Q: The target is a bacterial DUF503 domain-containing protein, with this sequence: MIIGVRTFDLYIPGCRSLKEKRFVVKSLRDKIRSRFNVSVAEVDHHDLWQRVKIAVVVVNTSADYTNGLLDKVLQIVESERRVNIIEIQTELL

The starting antibody Fv, with its heavy chain (HC) and light chain (LC) each numbered sequentially, is: VH: EVQLEESGGGLVTPGGSLRLSCAASGYISRNHNMSWVRQTPEKRLEWVAFIGPLSSRTSYPDTVKGRFTISRDDAKNTLYLQMSSLQSEDTAMYYCTRIDLVLPDYWGRGTTLTVSS VL: QAVVTQESALTTSPGETVTLTCRSSTGAITDRDNANWVQEKPDHLFTGLIGASRNRFAGVPVRFSGSLIGGKAALTITGAQTEDEAIYFCALFSSMKYVFGGGTKLTVL

This is the structural model for those sequences.
Amino acid sequence: MIIGVRTFDLYIPGCRSLKEKRFVVKSLRDKIRSRFNVSVAEVDHHDLWQRVKIAVVVVNTSADYTNGLLDKVLQIVESERRVNIIEIQTELL
Amino acid sequence: EVQLEESGGGLVTPGGSLRLSCAASGYISRNHNMSWVRQTPEKRLEWVAFIGPLSSRTSYPDTVKGRFTISRDDAKNTLYLQMSSLQSEDTAMYYCTRIDLVLPDYWGRGTTLTVSS
Amino acid sequence: QAVVTQESALTTSPGETVTLTCRSSTGAITDRDNANWVQEKPDHLFTGLIGASRNRFAGVPVRFSGSLIGGKAALTITGAQTEDEAIYFCALFSSMKYVFGGGTKLTVL
Repeated sequence: MIIGVRTFDLYIPGCRSLKEKRFVVKSLRDKIRSRFNVSVAEVDHHDLWQRVKIAVVVVNTSADYTNGLLDKVLQIVESERRVNIIEIQTELL
Repeated sequence: EVQLEESGGGLVTPGGSLRLSCAASGYISRNHNMSWVRQTPEKRLEWVAFIGPLSSRTSYPDTVKGRFTISRDDAKNTLYLQMSSLQSEDTAMYYCTRIDLVLPDYWGRGTTLTVSS
Repeated sequence: QAVVTQESALTTSPGETVTLTCRSSTGAITDRDNANWVQEKPDHLFTGLIGASRNRFAGVPVRFSGSLIGGKAALTITGAQTEDEAIYFCALFSSMKYVFGGGTKLTVL
């Protein structure tokens, strides 16, 4: 059993409310979940308008497949023009 | 503490190629954005390349697009700049930078590229 | 492409407050332009000070602050010190691209 976890620490320039932040985060989460069978959650920076940390978690039997899937998720995050990636961390358990 | 050390600069004739390297030590994470910035003989700073975490996204100004390629080897904590079709206006001191948030927060001491006949 | 403009030189005295500005040829600077401030000291010693308009980075003295005012990015040094004599560059980050200003030489006499 392989558990892949990738966290994305994100900056949202010009975001002026928690409502606006939630809209951006929801849009990103929906894009990820529409393409992949993964869990996506906001895991830090809940009080900040311009920061969010999201975690993407997948379970599979292959490390190569898991890393490939997480890389495709990364491509979606990098395509989102409303966010800048500050940091990414990856763990396979 | 983060330390960046550039190498590979030198004298090249117009049209030539050269690869710059940047060795990182201390806490450098494969998880950060990195860039190359050059300072011209006129003391102006020009950004020349950007690379995202895990080599995911690259970006270049039009002045170097198609001639320069940024890459990273995260196992070796090393950043590269492959340069081709070099011209005299590429003469500069080249700096490797780490980016945190959107700020180039740590800079190396630079390596000099001179393009002349 | 945008041109980023800074004062070429400013002079201040120890203990005084000085403000350096950064302007874009394409219009008012907003938080989406991600204004950054970088310090160059003698012998090519570059250090990032302020990111994303106002975020002071670790090890940067509290007398440095960043803001957006009047459509410009601003770096304010409250209580300037002699070691603050340096060249200060503004850089905007938008659409995965950086544009640097020409730098402001700050003299502290």

A: All structures and outcomes here are computed predictions, with no affinity ever measured.

Q: What does HC H32Y do?

A: His32, in CDR-H1, rests against Glu87 on a target strand. With tyrosine, the modelled interaction gets weaker, and the starting design remains the template. The variant has no reliable placement, so contacts cannot explain the loss.

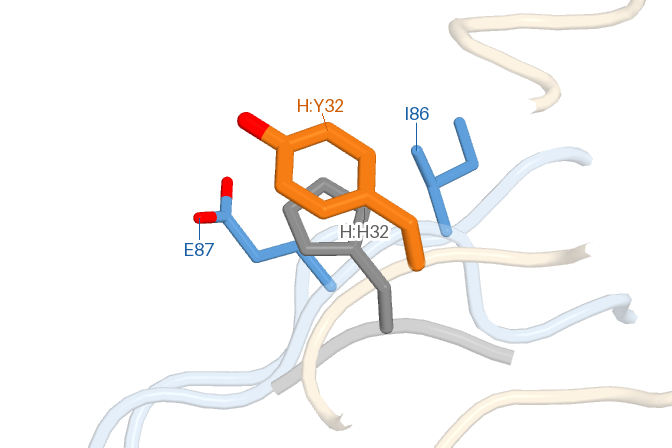
HC H32Y near target Ile86 and Glu87, with the old side chain gray, the new one orange and target residues blue. Each close-up shows one of several predicted models, with close polar atoms joined by dashes; a bond that most other predictions lack is treated as absent in the text.

Q: What about HC D100S + LC M96A?

A: Asp100 in CDR-H3 grazes target Ile86, while Met96 in CDR-L3 has no stable target contact. The pair brings a large predicted gain and becomes the template. Neither new residue holds a contact, but HC Ser56 gains a backbone hydrogen bond to target Gln75, and HC Asn31 stops packing against target Glu87. Removing a charge beside hydrophobic Ile86 may help, though neither substitution is tested alone.

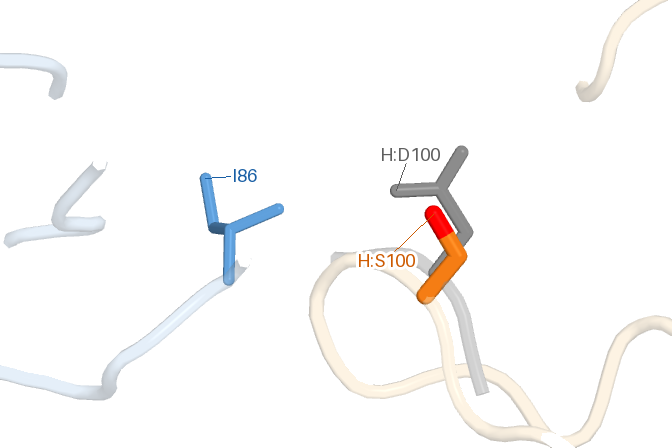
HC D100S beside target Ile86.

Q: And HC H32Y on this template?

A: His32 still lies against target Glu87. This time the modelled interaction gets stronger, and Tyr32 is carried forward. It keeps the packing and adds a hydrogen bond to Glu87, while HC Tyr27 loses its own. Tyrosine's hydroxyl suits a carboxylate, but the opposite result earlier suggests that the benefit depends on the surrounding sequence.

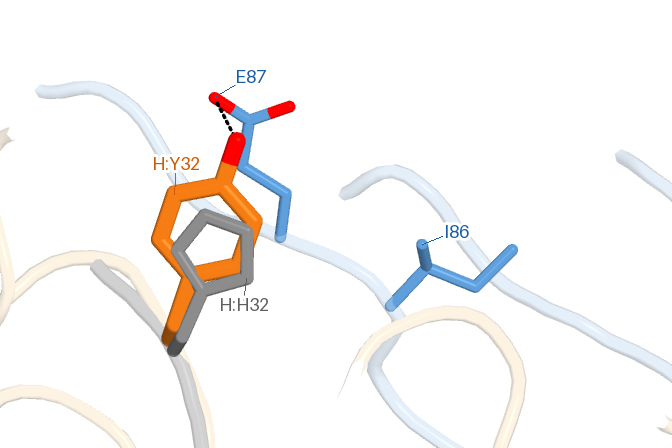
HC H32Y with target Ile86 and Glu87.

Q: How does HC P53V + HC L54Y + LC N34L fare?

A: In CDR-H2, Pro53 contacts target Ile88, and Leu54 touches both Ile88 and the target's helical Leu74. Asn34 in CDR-L1 only brushes target Tyr11, Pro13 and Asn84. The predicted loss is large, so the template stays. No dependable pose emerges. A reshaped loop or bulkier ring could disturb the hydrophobic fit, but the three effects cannot be separated.

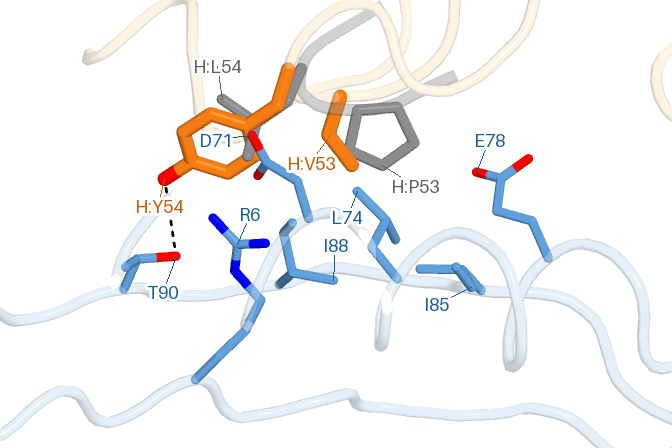
HC P53V + HC L54Y amid target residues including Leu74, Glu78, Ile85 and Ile88.

Q: What happens with HC P53A alone?

A: This replaces the ring that lies against target Ile88. The modelled interaction gets much weaker, and proline stays. The complex is too uncertain to assign contacts, but proline plausibly supplies both nonpolar surface and a backbone constraint that alanine lacks.

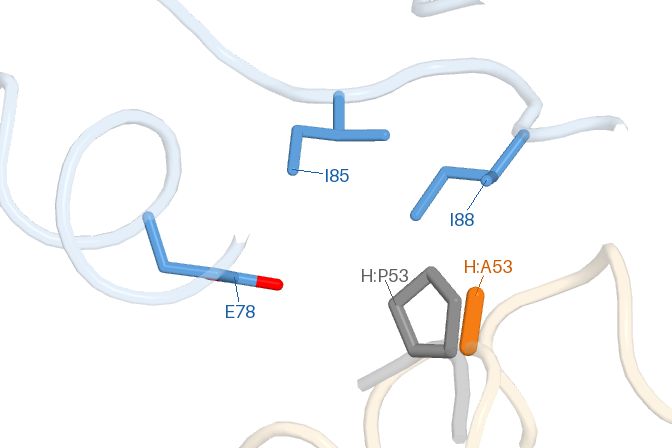
HC P53A near target Glu78, Ile85 and Ile88.

Q: What comes of LC F57L + LC S94H + LC S95D?

A: Phe57 in CDR-L2 and the two serines in CDR-L3 make no lasting contact with the target. The step yields a predicted gain, and all three substitutions join the template. Asp95 forms a salt bridge with Arg81 in a target loop, while Leu57 and His94 remain unengaged. That charge pairing is a plausible cause, although its contribution is not isolated.

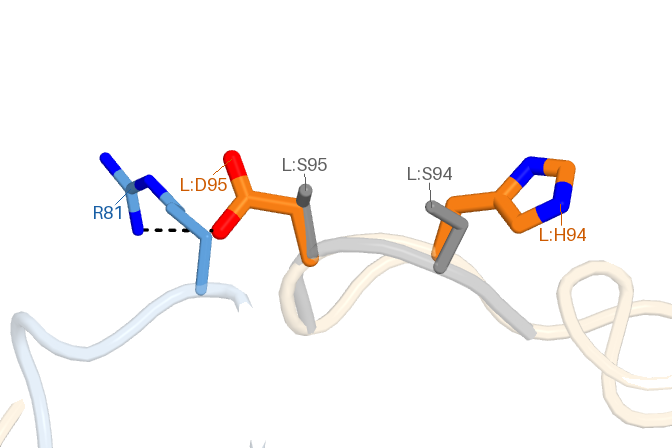
LC S94H + LC S95D with target Arg81.

Q: How does HC P53A do with that light chain?

A: Pro53 still meets target Ile88. Once more there is a large predicted loss, leaving the template as it is. The binder again lacks a trustworthy placement, which suggests a need for proline in both backgrounds.

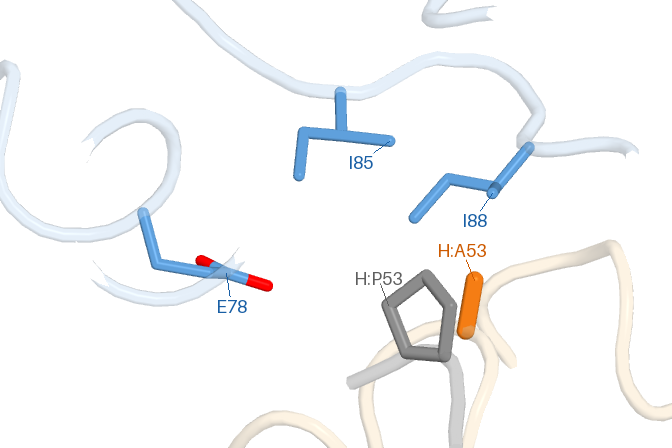
HC P53A alongside target Glu78, Ile85 and Ile88.

Q: What about HC L54G + LC R32E + LC N34H?

A: Leu54 spans target Leu74 and Ile88. In CDR-L1, Arg32 contacts target Gly14, and Asn34 skims target Tyr11, Pro13 and Asn84. The modelled interaction becomes far weaker, and none is kept. With no convincing pose, the reasons are tentative: glycine removes a hydrophobic side chain, and Glu32 could put a negative charge near target Glu20. Histidine may also contribute.

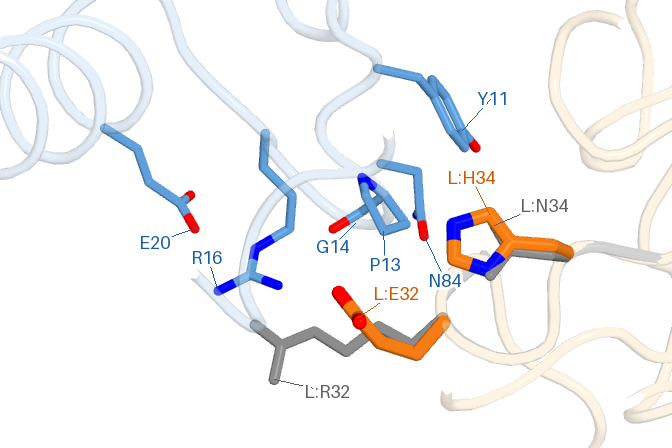
LC R32E + LC N34H, overlaid on the earlier design's pose, near target Tyr11, Pro13, Gly14 and Glu20.

Q: What does HC P104K change?

A: Pro104 in CDR-H3 has no persistent target contact. A predicted gain follows, and lysine enters the template. Lys104 makes no stable contact either, but HC Leu101 now packs against target Asn84, and HC Val102 trades Asn84 for target Tyr11 and Ile86. HC Asn31 loses one hydrogen bond to the target's Ile88 backbone, keeping the one between their backbones. Removing proline may let CDR-H3 seat its hydrophobic residues better.

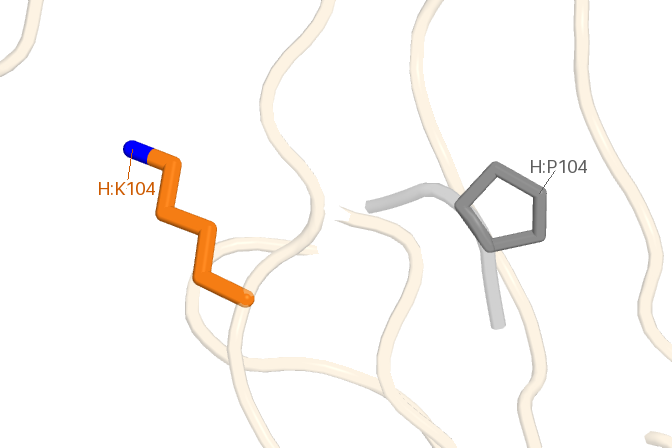
HC P104K, with the old binder overlaid on the new pose and no target residue near enough to draw.

Q: And HC N31D + LC A52L?

A: Asn31 in CDR-H1 packs against target Ile88 and shares a backbone hydrogen bond with it. Ala52 in CDR-L2 touches target Tyr11. The modelled interaction gets weaker, so both are dropped. The new residues keep those contacts, and LC Arg32 gains a salt bridge to target Glu20. However, HC Leu101 and Val102 lose Tyr11, and Leu101 also loses target Asn84. Leu52 may crowd CDR-H3 away, or Asp31 may be repelled by target Glu87.

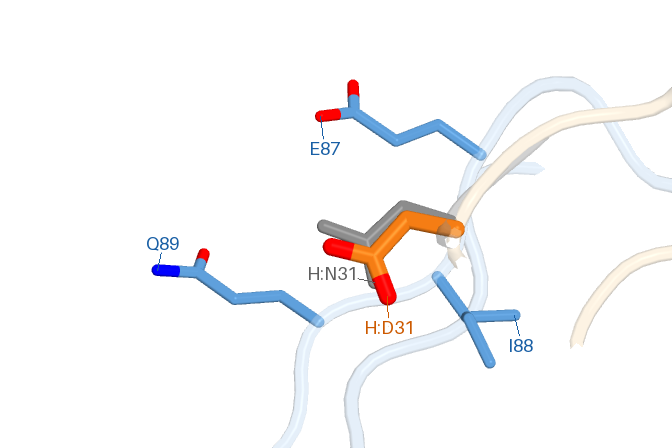
HC N31D beside target Glu87, Ile88 and Gln89.

Q: What is the effect of HC R57V?

A: Arg57 in CDR-H2 lies against Glu78 on the target helix. Valine produces a large predicted loss and is not adopted. No reliable pose results, but a short, uncharged side chain presumably lacks arginine's reach and its attraction to this acidic residue.

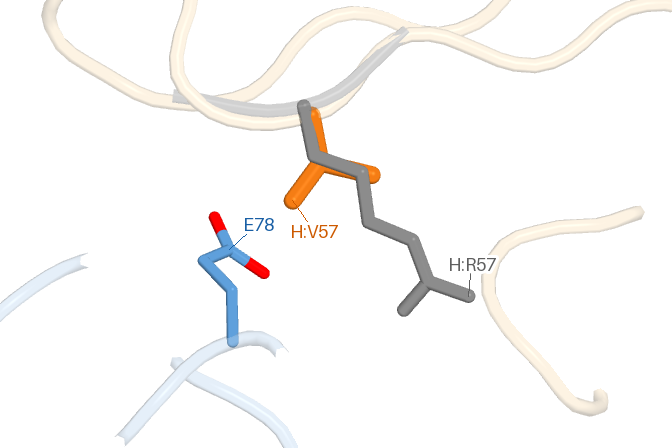
HC R57V, overlaid on the earlier design's pose, with target Glu78.

Q: How about HC L101F?

A: Leu101 in CDR-H3 contacts target Tyr11 and Asn84. The modelled interaction is essentially unchanged, and the template keeps leucine. Phenylalanine touches the same residues, while LC Asn34 loses contact with target Pro13. The site seems to accept either hydrophobic shape.

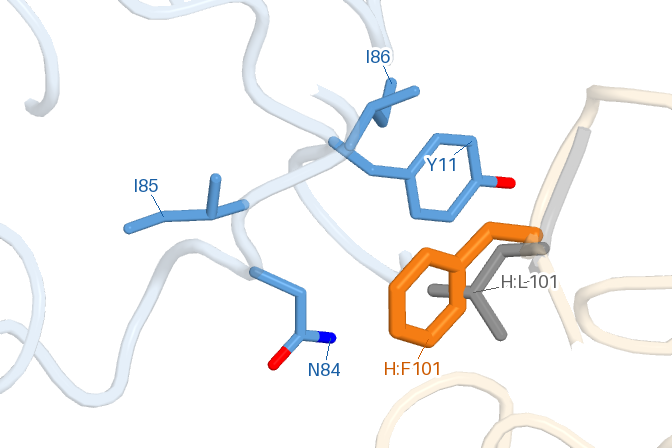
HC L101F among target Tyr11, Asn84, Ile85 and Ile86.

Q: What follows from HC N31V?

A: Asn31 holds target Ile88 through packing and a backbone hydrogen bond. The modelled interaction gets much weaker, so asparagine remains. Val31 preserves the bond but loses the packing. HC Arg30 gains a salt bridge to target Glu87, and HC Val102 reaches target Arg51. Yet HC Tyr32 loses its hydrogen bond to Glu87, HC Arg57 leaves target Glu78, and LC Asn34 leaves target Pro13. Valine branches close to the backbone and may fit poorly here, unsettling contacts across the interface.

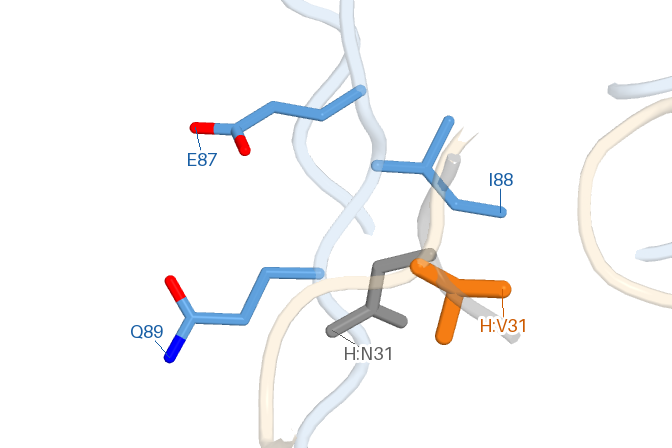
HC N31V near target Glu87, Ile88 and Gln89.

Q: What about HC G52Y?

A: Gly52 in CDR-H2 makes only glancing contact with target Glu78. The result is a large predicted loss, and glycine is retained. The variant cannot be placed with confidence; there may be no room for a ring, or the loop may need glycine's backbone freedom.

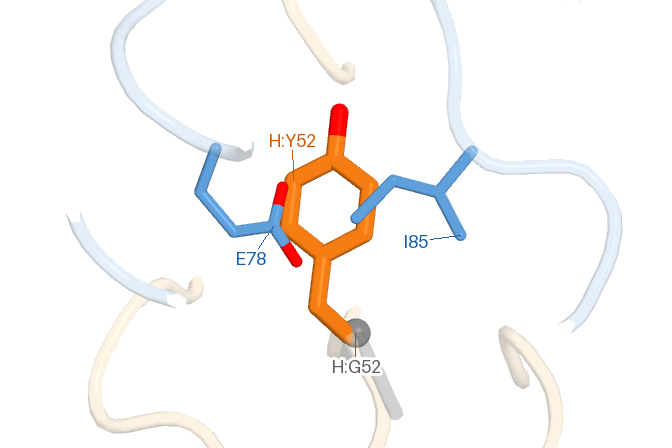
HC G52Y, overlaid on the earlier design's pose, near target Glu78 and Ile85.

Q: And HC R57N + HC L101F?

A: Arg57 contacts target Glu78, and Leu101 contacts target Tyr11 and Asn84. Together the substitutions leave the modelled interaction far weaker, and the template stands. The pose shifts: Asn57 hardly reaches Glu78, and LC Asp31 and Asn34 lose target Gly14 and Pro13, respectively. Phe101 keeps leucine's contacts. Since L101F alone is neutral, losing arginine is the likely cause, consistent with R57V.

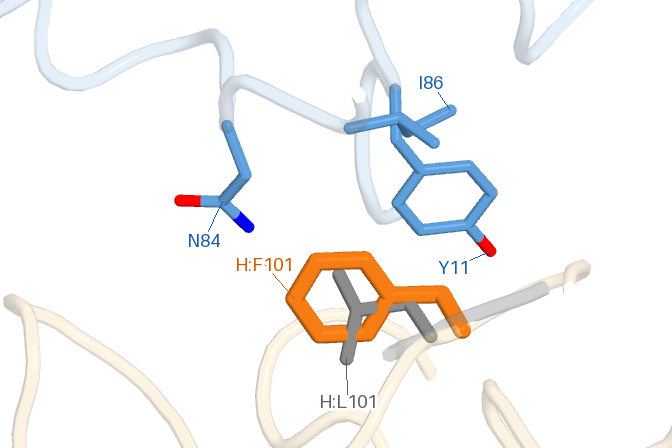
HC L101F with target Tyr11, Asn84 and Ile86.

Q: Which design is best overall?

A: The template reached with HC P104K, which shows a large predicted gain over the start and a confidently modelled interface. It carries HC H32Y + D100S + P104K and LC F57L + S94H + S95D + M96A: VH: EVQLEESGGGLVTPGGSLRLSCAASGYISRNYNMSWVRQTPEKRLEWVAFIGPLSSRTSYPDTVKGRFTISRDDAKNTLYLQMSSLQSEDTAMYYCTRISLVLKDYWGRGTTLTVSS VL: QAVVTQESALTTSPGETVTLTCRSSTGAITDRDNANWVQEKPDHLFTGLIGASRNRLAGVPVRFSGSLIGGKAALTITGAQTEDEAIYFCALFHDAKYVFGGGTKLTVL

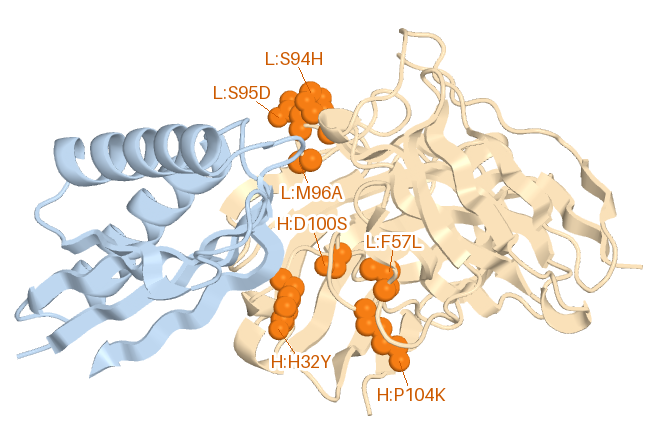
The whole final complex, with the target pale blue, the binder pale orange and side chains that differ from the start as orange spheres.

Q: What does this target want from a binder?

A: Along the target strand from Ile85 to Ile88, the predictions favor hydrogen bonds to the backbone from HC Asn31 and Asn33. Target Glu87 suits HC Tyr32, though only in the later background.

Around target Leu74 and Ile88, they favor HC Pro53 and a hydrophobic Leu54, preceded by compact Gly52. On the target helix, HC Ser56 hydrogen bonds to Gln75 and Glu78, and Glu78 appears to need the long, positive HC Arg57.

Target Tyr11, Asn84 and Ile86 take hydrophobic packing from HC Leu101, Val102 and Leu103, with phenylalanine tolerated at 101. Serine at HC 100 and lysine at HC 104 may help indirectly. LC Ala52 also meets Tyr11, while LC Asp31 and Asn34 cover the target loop at Gly14 and Pro13. An acidic LC 95 may help near target Arg81, although that salt bridge is not among the final design's stable contacts.

The predictions disfavor valine at HC 31, bulk at HC 52, replacing HC Pro53 and shortening HC Arg57. Changes at HC 54, LC 34 and LC 52 also warrant caution, though they appear only in combinations.